Client: My target is an AsnC/Lrp ligand binding domain protein from a Candidatus Bathyarchaeota archaeon: MVRAVVLVRCRAGTYKDVIRRLREMENVKLVFSSLGAYDVVSKIEGKNLSEIAKVVRTIRSLKNVNFTETLVEVEAEGVSK

My starting binder is this antibody Fv: VH: DVQLQESGPSLVKPSQTLSLTCSVTGDFNEDDDLSWIRKFPGNRLEYMGYVDYDFEAYYNPSLKSRISITRDTSKNQYYLDLNSVTTEDTATYYCANNRKGYWGQGTLVTVSA VL: DIVLTQSPATLSVTPGNSVSLSCRASQSVGVSLHWYQQKSHESPRLLIKFASLSHSGIPSRFSGSGSGTDFTLSINSVETEDFGMYFCQQSYDDDRTFGGGTKLEIK

The predicted pose of the binder on its target:
Amino acid sequence: MVRAVVLVRCRAGTYKDVIRRLREMENVKLVFSSLGAYDVVSKIEGKNLSEIAKVVRTIRSLKNVNFTETLVEVEAEGVSK
Amino acid sequence: DVQLQESGPSLVKPSQTLSLTCSVTGDFNEDDDLSWIRKFPGNRLEYMGYVDYDFEAYYNPSLKSRISITRDTSKNQYYLDLNSVTTEDTATYYCANNRKGYWGQGTLVTVSA
Amino acid sequence: DIVLTQSPATLSVTPGNSVSLSCRASQSVGVSLHWYQQKSHESPRLLIKFASLSHSGIPSRFSGSGSGTDFTLSINSVETEDFGMYFCQQSYDDDRTFGGGTKLEIK
């Protein structure tokens, strides 16, 4: 299980449409609007990094998506349980 | 798992309103869109409309003047009303969850005098 | 209104062979194109979302490709349970539409 956060910037006035499209994707587990540099925040999951990359490319290709930044979860080195 | 079940009359007379209920059980996220789709004789599918996470409805333009899709989250139920039906509205009606791709079993509605 | 044209209307195949089903959109739908299977007397089943993302639990012999106006559903090594109707559906705009379907039948 690989988890990532995809930060999304939308065309002006379109963030609700982008949220709607993101919620149609099974890999997208959480979506909400945000204030700040990005308009929408989404959490995604996949079996491996290859699937995560495919999901990210799909998100970047959605209507009204201008820009994305992806933060992939990693385990911190040396941290036990 | 999510289960969707359509219910309502199987026979409606022309000019009446067709009213259907979609009951949702299981692990359904109330933030998911719920769609109504119908299948005509001859295997043609028509997307009728949906209600989104923000309670807004979106309709097929060909039906816009006579369709209403609503939800009641306290009952986990979604509703389709189609006014002024004709024999051309005879079809199998489905409700569906867009995100997970789950469809109800469908209910055949015949419009006949 | 975005029209989806599926071809061929009917495709006859011997089990074990591979097939490709086409869906062409009248205008670009980006990657917002989805594939459903419907067998006789069953509800439609989602196979592929957003052109190429396989729905969970769908056999790996099903795959999707394409973007813009031209999309393909591929079935490698067709099995007897695969026969039935296949529909594409676009969600690029709020006026979502279905294609006319392709019937996959035994040769």

What does the site look like?

Consultant: All structures and binding effects here are computed, not measured. Numbering is sequential along each chain, and residues without a VH or VL label are the target's. A helix presents basic Lys16, Arg20, Arg21 and Arg23 to the binder's carboxylates and tyrosines. Next come acidic Glu24 and Glu26, while Met25, Lys54, Thr58 and Leu62 form a surface under VL Phe50 and VL Leu53.

Client: Suppose VH Asp52Ile and VH Glu56Asp were introduced into CDR-H2. What would happen to binding?

Consultant: Probably little change, so the parent sequence stays. Isoleucine rests against Arg20 in place of a salt bridge, and both bridges to Lys16 disappear. New contacts, VH Tyr50 hydrogen bonding to Arg20 and VH Phe55 touching Lys16, may compensate.

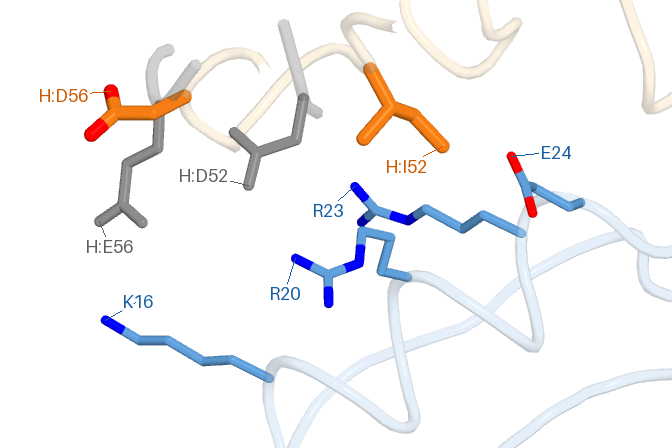
VH Asp52Ile and VH Glu56Asp near Lys16 and Arg20, with old side chains gray, new ones orange and target residues blue. Here and below, any dashes link polar atoms that lie close in one sampled model; the discussion ignores those that don't recur across predictions.

Client: Is the candidate with VH Tyr53Phe and VL Ser52His going to bind worse?

Consultant: No, about equally in the prediction, and neither is kept. In CDR-H2, phenylalanine still covers Ile19 and Arg23 and adds Arg20, so the hydroxyl seems dispensable. The CDR-L2 histidine gains hydrogen bonds to Lys54 and Thr58, without evident benefit.

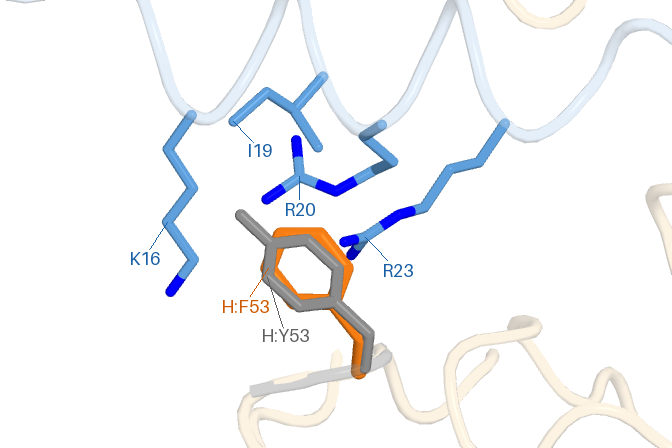
VH Tyr53Phe beside target Ile19, Arg20 and Arg23.

Client: Say whether VH Tyr50Leu, VH Arg99Phe and VL Phe50His raise binding.

Consultant: They don't; predicted binding is flat, and the parent sequence stands. Leucine only grazes Arg20, and histidine loses the ring's contacts with Glu24 and Leu62. Removing the CDR-H3 arginine's charge from beside Lys29 may offset those losses.

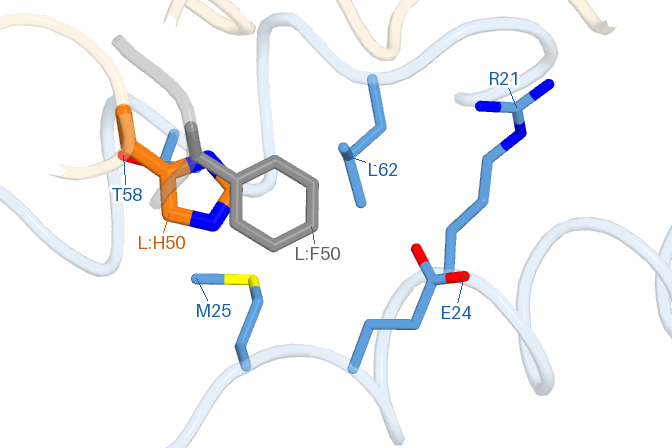
VL Phe50His among target Glu24, Met25, Thr58 and Leu62.

Client: Suppose we introduce VH Asp31Tyr and VH Arg99Lys. What happens?

Consultant: Probably very little, so both are set aside. The CDR-H1 tyrosine lies against Arg23, which aspartate hardly reaches. Lysine preserves arginine's charge, its Glu24 contact and its hydrogen bond to the Val28 backbone.

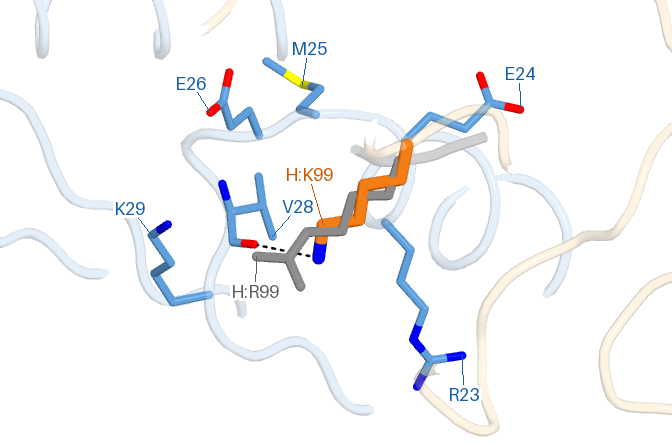
VH Arg99Lys near target Arg23, Glu24 and Val28.

Client: Will VH Arg99Asn with VL Arg96Tyr bind worse?

Consultant: No, better, by prediction, and this becomes the parent sequence. Asparagine bonds to the backbone of Arg23 instead of Val28 and removes a positive charge near Lys29. In CDR-L3, arginine bridges to Glu24 but sits close to Arg21, whereas tyrosine hydrogen bonds to both. Reduced repulsion is a plausible cause, though neither substitution can be credited alone.

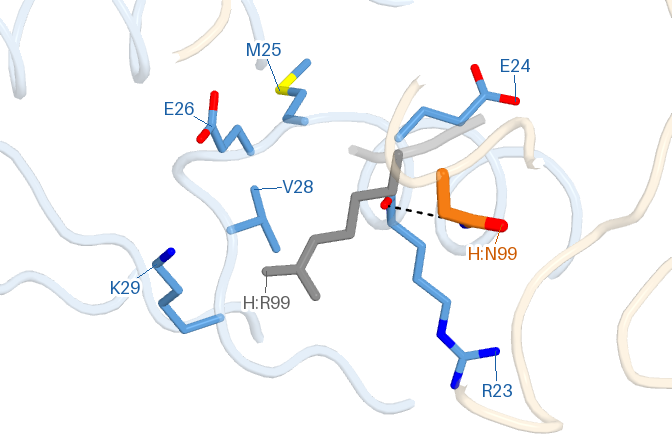
VH Arg99Asn near target Arg23, Val28 and Lys29.

Client: Tell me whether VH Tyr50Phe, VL Asp93Ser and VL Tyr96Phe raise binding.

Consultant: They don't; modelled binding is level, and none carries forward. The VH ring still meets Arg20. CDR-L3 gives up a salt bridge to Lys63 and the tyrosine's hydrogen bonds, perhaps balanced by a new bridge from VL Lys49 to Glu24 and a backbone bond from VL Tyr92 to Lys63.

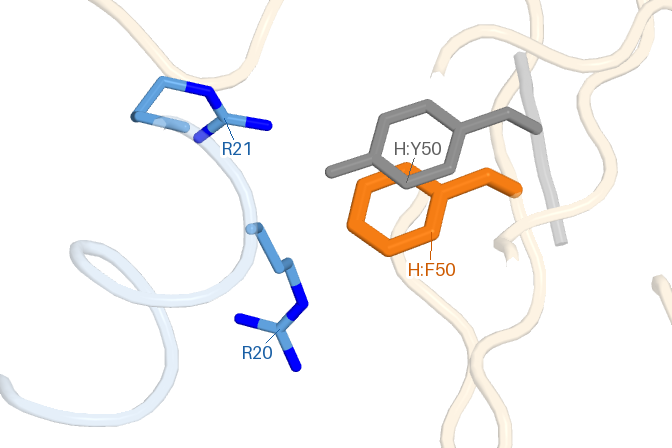
VH Tyr50Phe beside target Arg20 and Arg21.

Client: What would happen with VH Asp33Ser, VH Tyr53Pro and VH Asn99Arg?

Consultant: Likely little change, leaving the parent sequence in place. Serine removes a negative charge near Glu24, and proline maintains contact with Arg23. Arginine stretches along Arg23 through Glu26 but again approaches Lys29, which may cancel the gains.

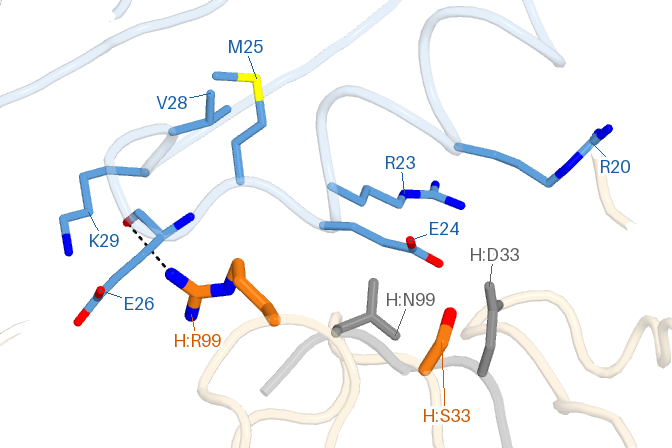
VH Asn99Arg and VH Asp33Ser near target Arg23, Glu24, Glu26 and Lys29.

Client: Is the candidate with VH Asp52Lys and VL Tyr96Lys going to bind worse?

Consultant: Yes, it is predicted to, and it is dropped. The VH lysine replaces a salt bridge to Arg20 with a like charge, while the VL lysine forfeits hydrogen bonds to Arg21 and Glu24 and sits beside Arg21. This basic helix probably repels the added positive charges.

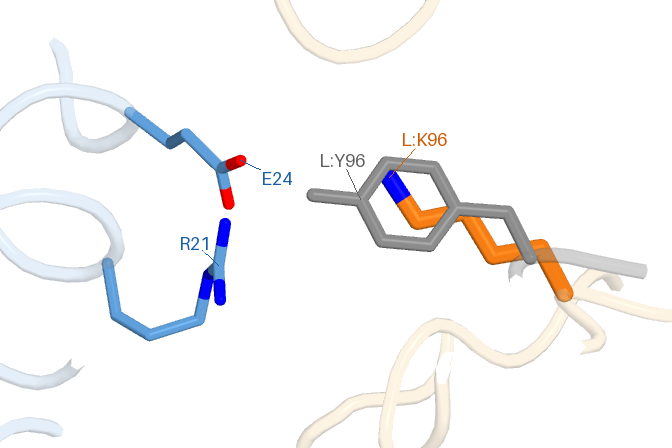
VL Tyr96Lys beside target Arg21 and Glu24.

Client: Say whether VH Leu34Phe, VH Asp54Glu and VH Asn99Lys raise binding.

Consultant: They don't; computed binding is flat, so nothing is adopted. VH position 34, in CDR-H1, makes no lasting contact either way, and the CDR-H2 glutamate loses aspartate's bridge to Lys16. Lysine bonds to the backbone of Val28 instead of Arg23, while a new bridge from VH Asp33 to Arg23 may make up the difference.

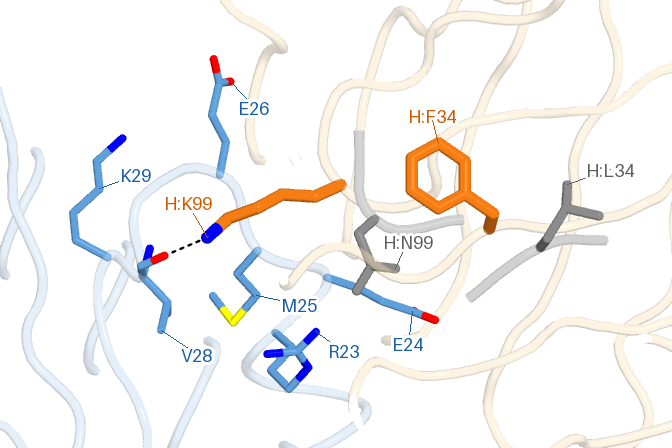
VH Asn99Lys and VH Leu34Phe with target Arg23, Met25, Glu26 and Val28.

Client: Suppose VH Phe55Gly, VH Asn99Arg and VL Ser54Leu went in. How would binding respond?

Consultant: Probably hardly at all, and the parent sequence stays. Neither the CDR-H2 glycine nor the CDR-L2 leucine engages the target, and their predecessors do little there. Arginine adds a bond to the Val28 backbone, but brings its charge back toward Lys29.

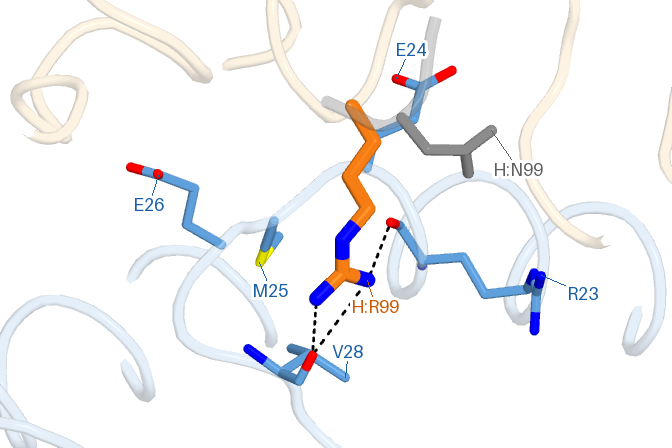
VH Asn99Arg near target Arg23, Glu24 and Val28.

Client: Is VH Glu56Asp with VL Leu53Ile going to bind worse?

Consultant: Yes, far worse in the prediction, so both are discarded. Aspartate retains the bridge to Lys16. In CDR-L2, however, leucine nestles against Met25, Lys54 and Thr58, while isoleucine only brushes the latter two. Branching nearer the backbone may spoil the fit, although VH hydrogen bonds to Arg20 and Arg23 also vanish.

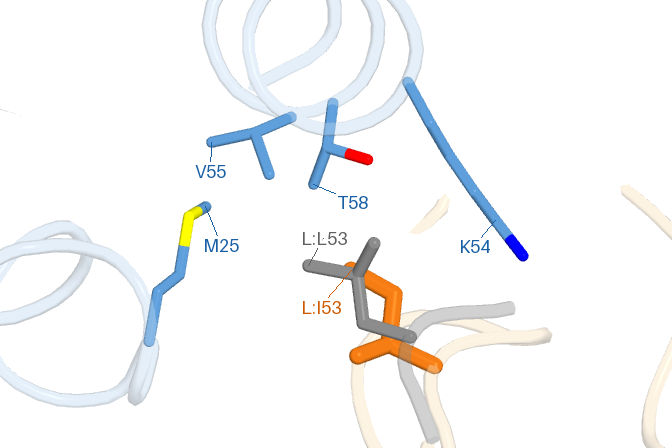
VL Leu53Ile facing target Met25, Lys54, Val55 and Thr58.

Client: Do VH Asn99Tyr, VL Ser52His and VL Tyr92Asn raise binding?

Consultant: They don't; they are expected to lower it, and are left out. The VH tyrosine touches Arg23 and Glu24 but loses asparagine's hydrogen bond, while histidine keeps the backbone bond to Lys54. In CDR-L3, asparagine scarcely reaches Lys63, where the ring had rested. That lost packing may contribute, but it isn't isolated.

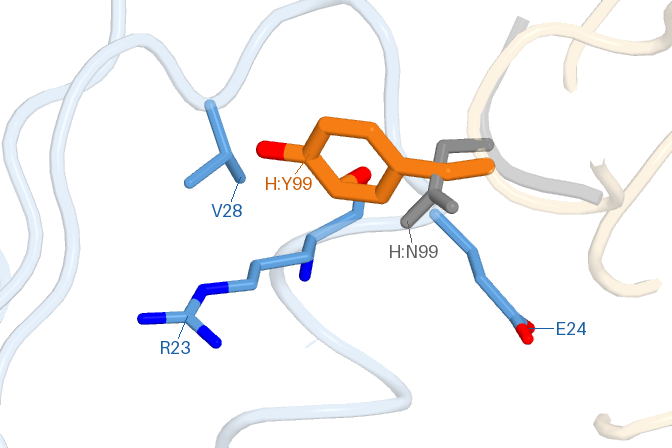
VH Asn99Tyr beside target Arg23 and Glu24.

Client: Suppose VL Gly30Leu were introduced alone. What would happen to binding?

Consultant: It would likely improve, and the leucine joins the parent sequence. Glycine offers no steady contact from this CDR-L1 position, whereas leucine lies against Lys63, plausibly using the hydrocarbon stretch of that side chain. VL Leu53 also picks up Val55. Here the gain belongs to a single substitution.

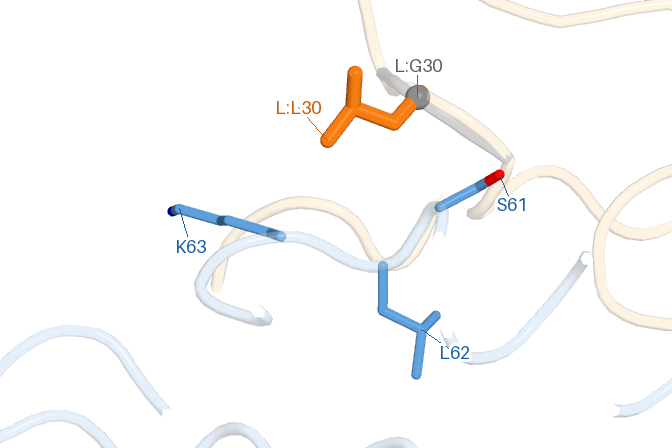
VL Gly30Leu near target Ser61, Leu62 and Lys63.

Client: Will the candidate with VL Leu53Gln, VL Ser91Met and VL Tyr96Arg bind worse?

Consultant: Yes, much worse by prediction, and it is rejected. Polar glutamine abandons leucine's close fit on Met25, Lys54, Val55 and Thr58. In CDR-L3, methionine trades serine's hydrogen bond to Glu24 for a backbone bond to Arg21, and arginine loses tyrosine's bonds to both. Any of these could contribute.

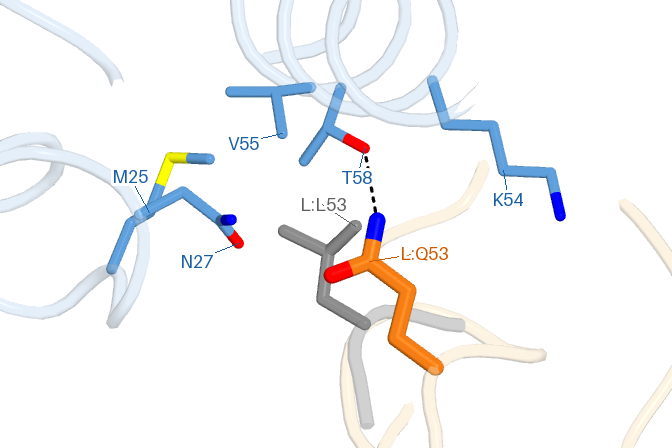
VL Leu53Gln facing target Met25, Asn27, Lys54 and Thr58.

Client: Say whether VH Asp54Met, VL Leu30Trp and VL Ser91Gln raise binding.

Consultant: They don't; they lower predicted binding sharply, so the parent sequence holds. Methionine cannot bridge to Lys16, tryptophan still contacts Lys63, and glutamine loses serine's bond to Glu24. Earlier candidates tolerate losing that bridge, so I suspect the bulkier VL residues, particularly at VL position 91, enlarged in the previous candidate too.

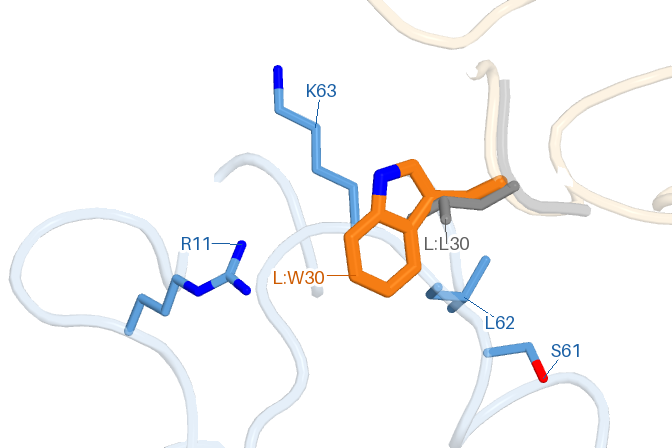
VL Leu30Trp near target Ser61, Leu62 and Lys63.

Client: What would VH Tyr58Phe and VL Ser54Arg do to binding?

Consultant: Probably little, and neither is retained. The CDR-H2 ring exchanges its hydrogen bond to Arg20 for packing on the same residue. The VL arginine, like serine, only skims Glu26.

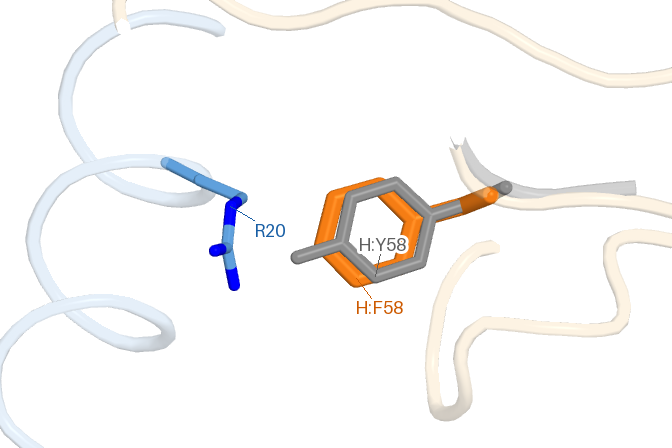
VH Tyr58Phe beside target Arg20.

Client: Is the candidate with VH Glu56Phe, VH Tyr58Ala and VL Leu53Phe going to bind worse?

Consultant: Yes, modelled binding weakens, so it goes no further. VH position 56 remains marginal to Lys16, but alanine loses Arg20 altogether. The VL phenylalanine holds Lys54, Val55 and Thr58 yet misses Met25, and VL Leu30 shifts from Lys63 to Ser61. Both chains may share the cost.

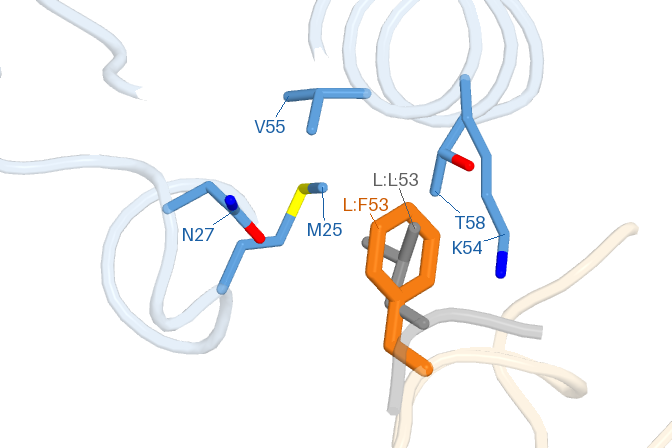
VL Leu53Phe facing target Met25, Lys54, Val55 and Thr58.

Client: Tell me whether VH Asp31Tyr, VH Asp54Glu and VL His55Lys raise binding.

Consultant: They do in the prediction, and all are kept. Tyrosine maintains packing on Arg23, and glutamate the bridge to Lys16. In CDR-L2, lysine turns histidine's hydrogen bond with Glu26 into a salt bridge. That charge pairing is a tempting explanation, since each VH substitution appears earlier in a neutral candidate, but nothing isolates it.

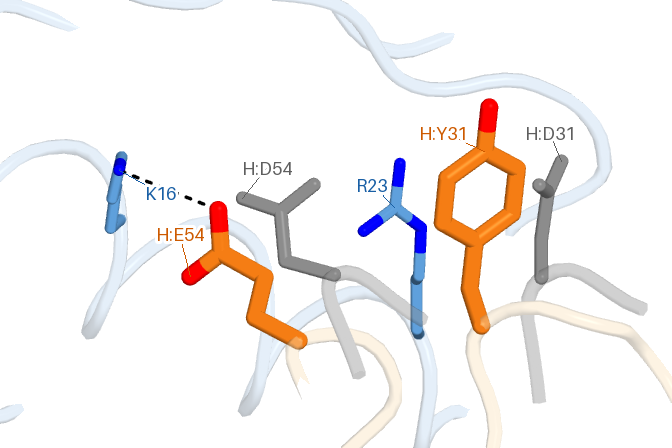
VH Asp31Tyr and VH Asp54Glu with target Lys16 and Arg23.

Client: Which design is best overall?

Consultant: That last candidate, predicted to bind far better than the start. It carries Asp31Tyr, Asp54Glu and Arg99Asn in VH, and Gly30Leu, His55Lys and Arg96Tyr in VL: VH: DVQLQESGPSLVKPSQTLSLTCSVTGDFNEYDDLSWIRKFPGNRLEYMGYVDYEFEAYYNPSLKSRISITRDTSKNQYYLDLNSVTTEDTATYYCANNNKGYWGQGTLVTVSA VL: DIVLTQSPATLSVTPGNSVSLSCRASQSVLVSLHWYQQKSHESPRLLIKFASLSKSGIPSRFSGSGSGTDFTLSINSVETEDFGMYFCQQSYDDDYTFGGGTKLEIK

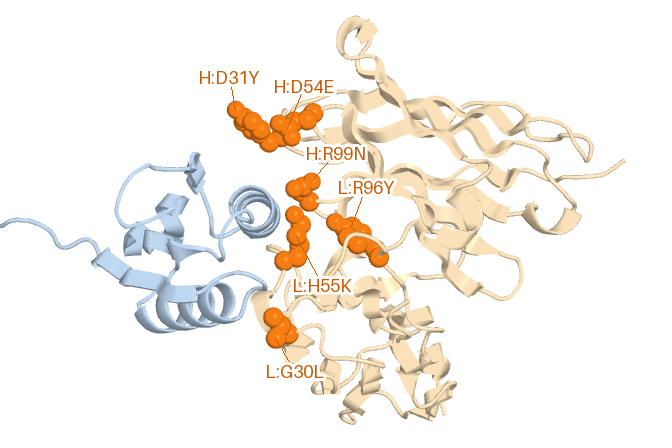
The whole final complex, with the target pale blue, the binder pale orange and side chains that differ from the start as orange spheres.

Client: So what does this target want from a binder?

Consultant: The predictions favor hydrophobic packing from VL: VL Phe50 and VL Leu53 over Met25 and Thr58, with VL Leu30 and VL Tyr92 against Lys63. Shape appears to matter, since every candidate replacing VL Leu53 fares worse, though always alongside other substitutions.

They also favor matching charge locally. VH Glu54 meets Lys16, VH Asp33 and VL Asp94 meet Arg20, and VL Lys55 meets Glu26, supported by hydrogen bonds from VL Ser56. Where the target's charges are mixed, they favor neutral side chains, with VL Tyr96 at Arg21, VH Tyr31 on Arg23 and asparagine at the fairly tolerant VH position 99.

They argue against placing positive charges opposite Arg20 and Arg21, enlarging VL Ser91, or stripping the rings from VH Tyr58 and VL Tyr92, although each warning comes from combined substitutions.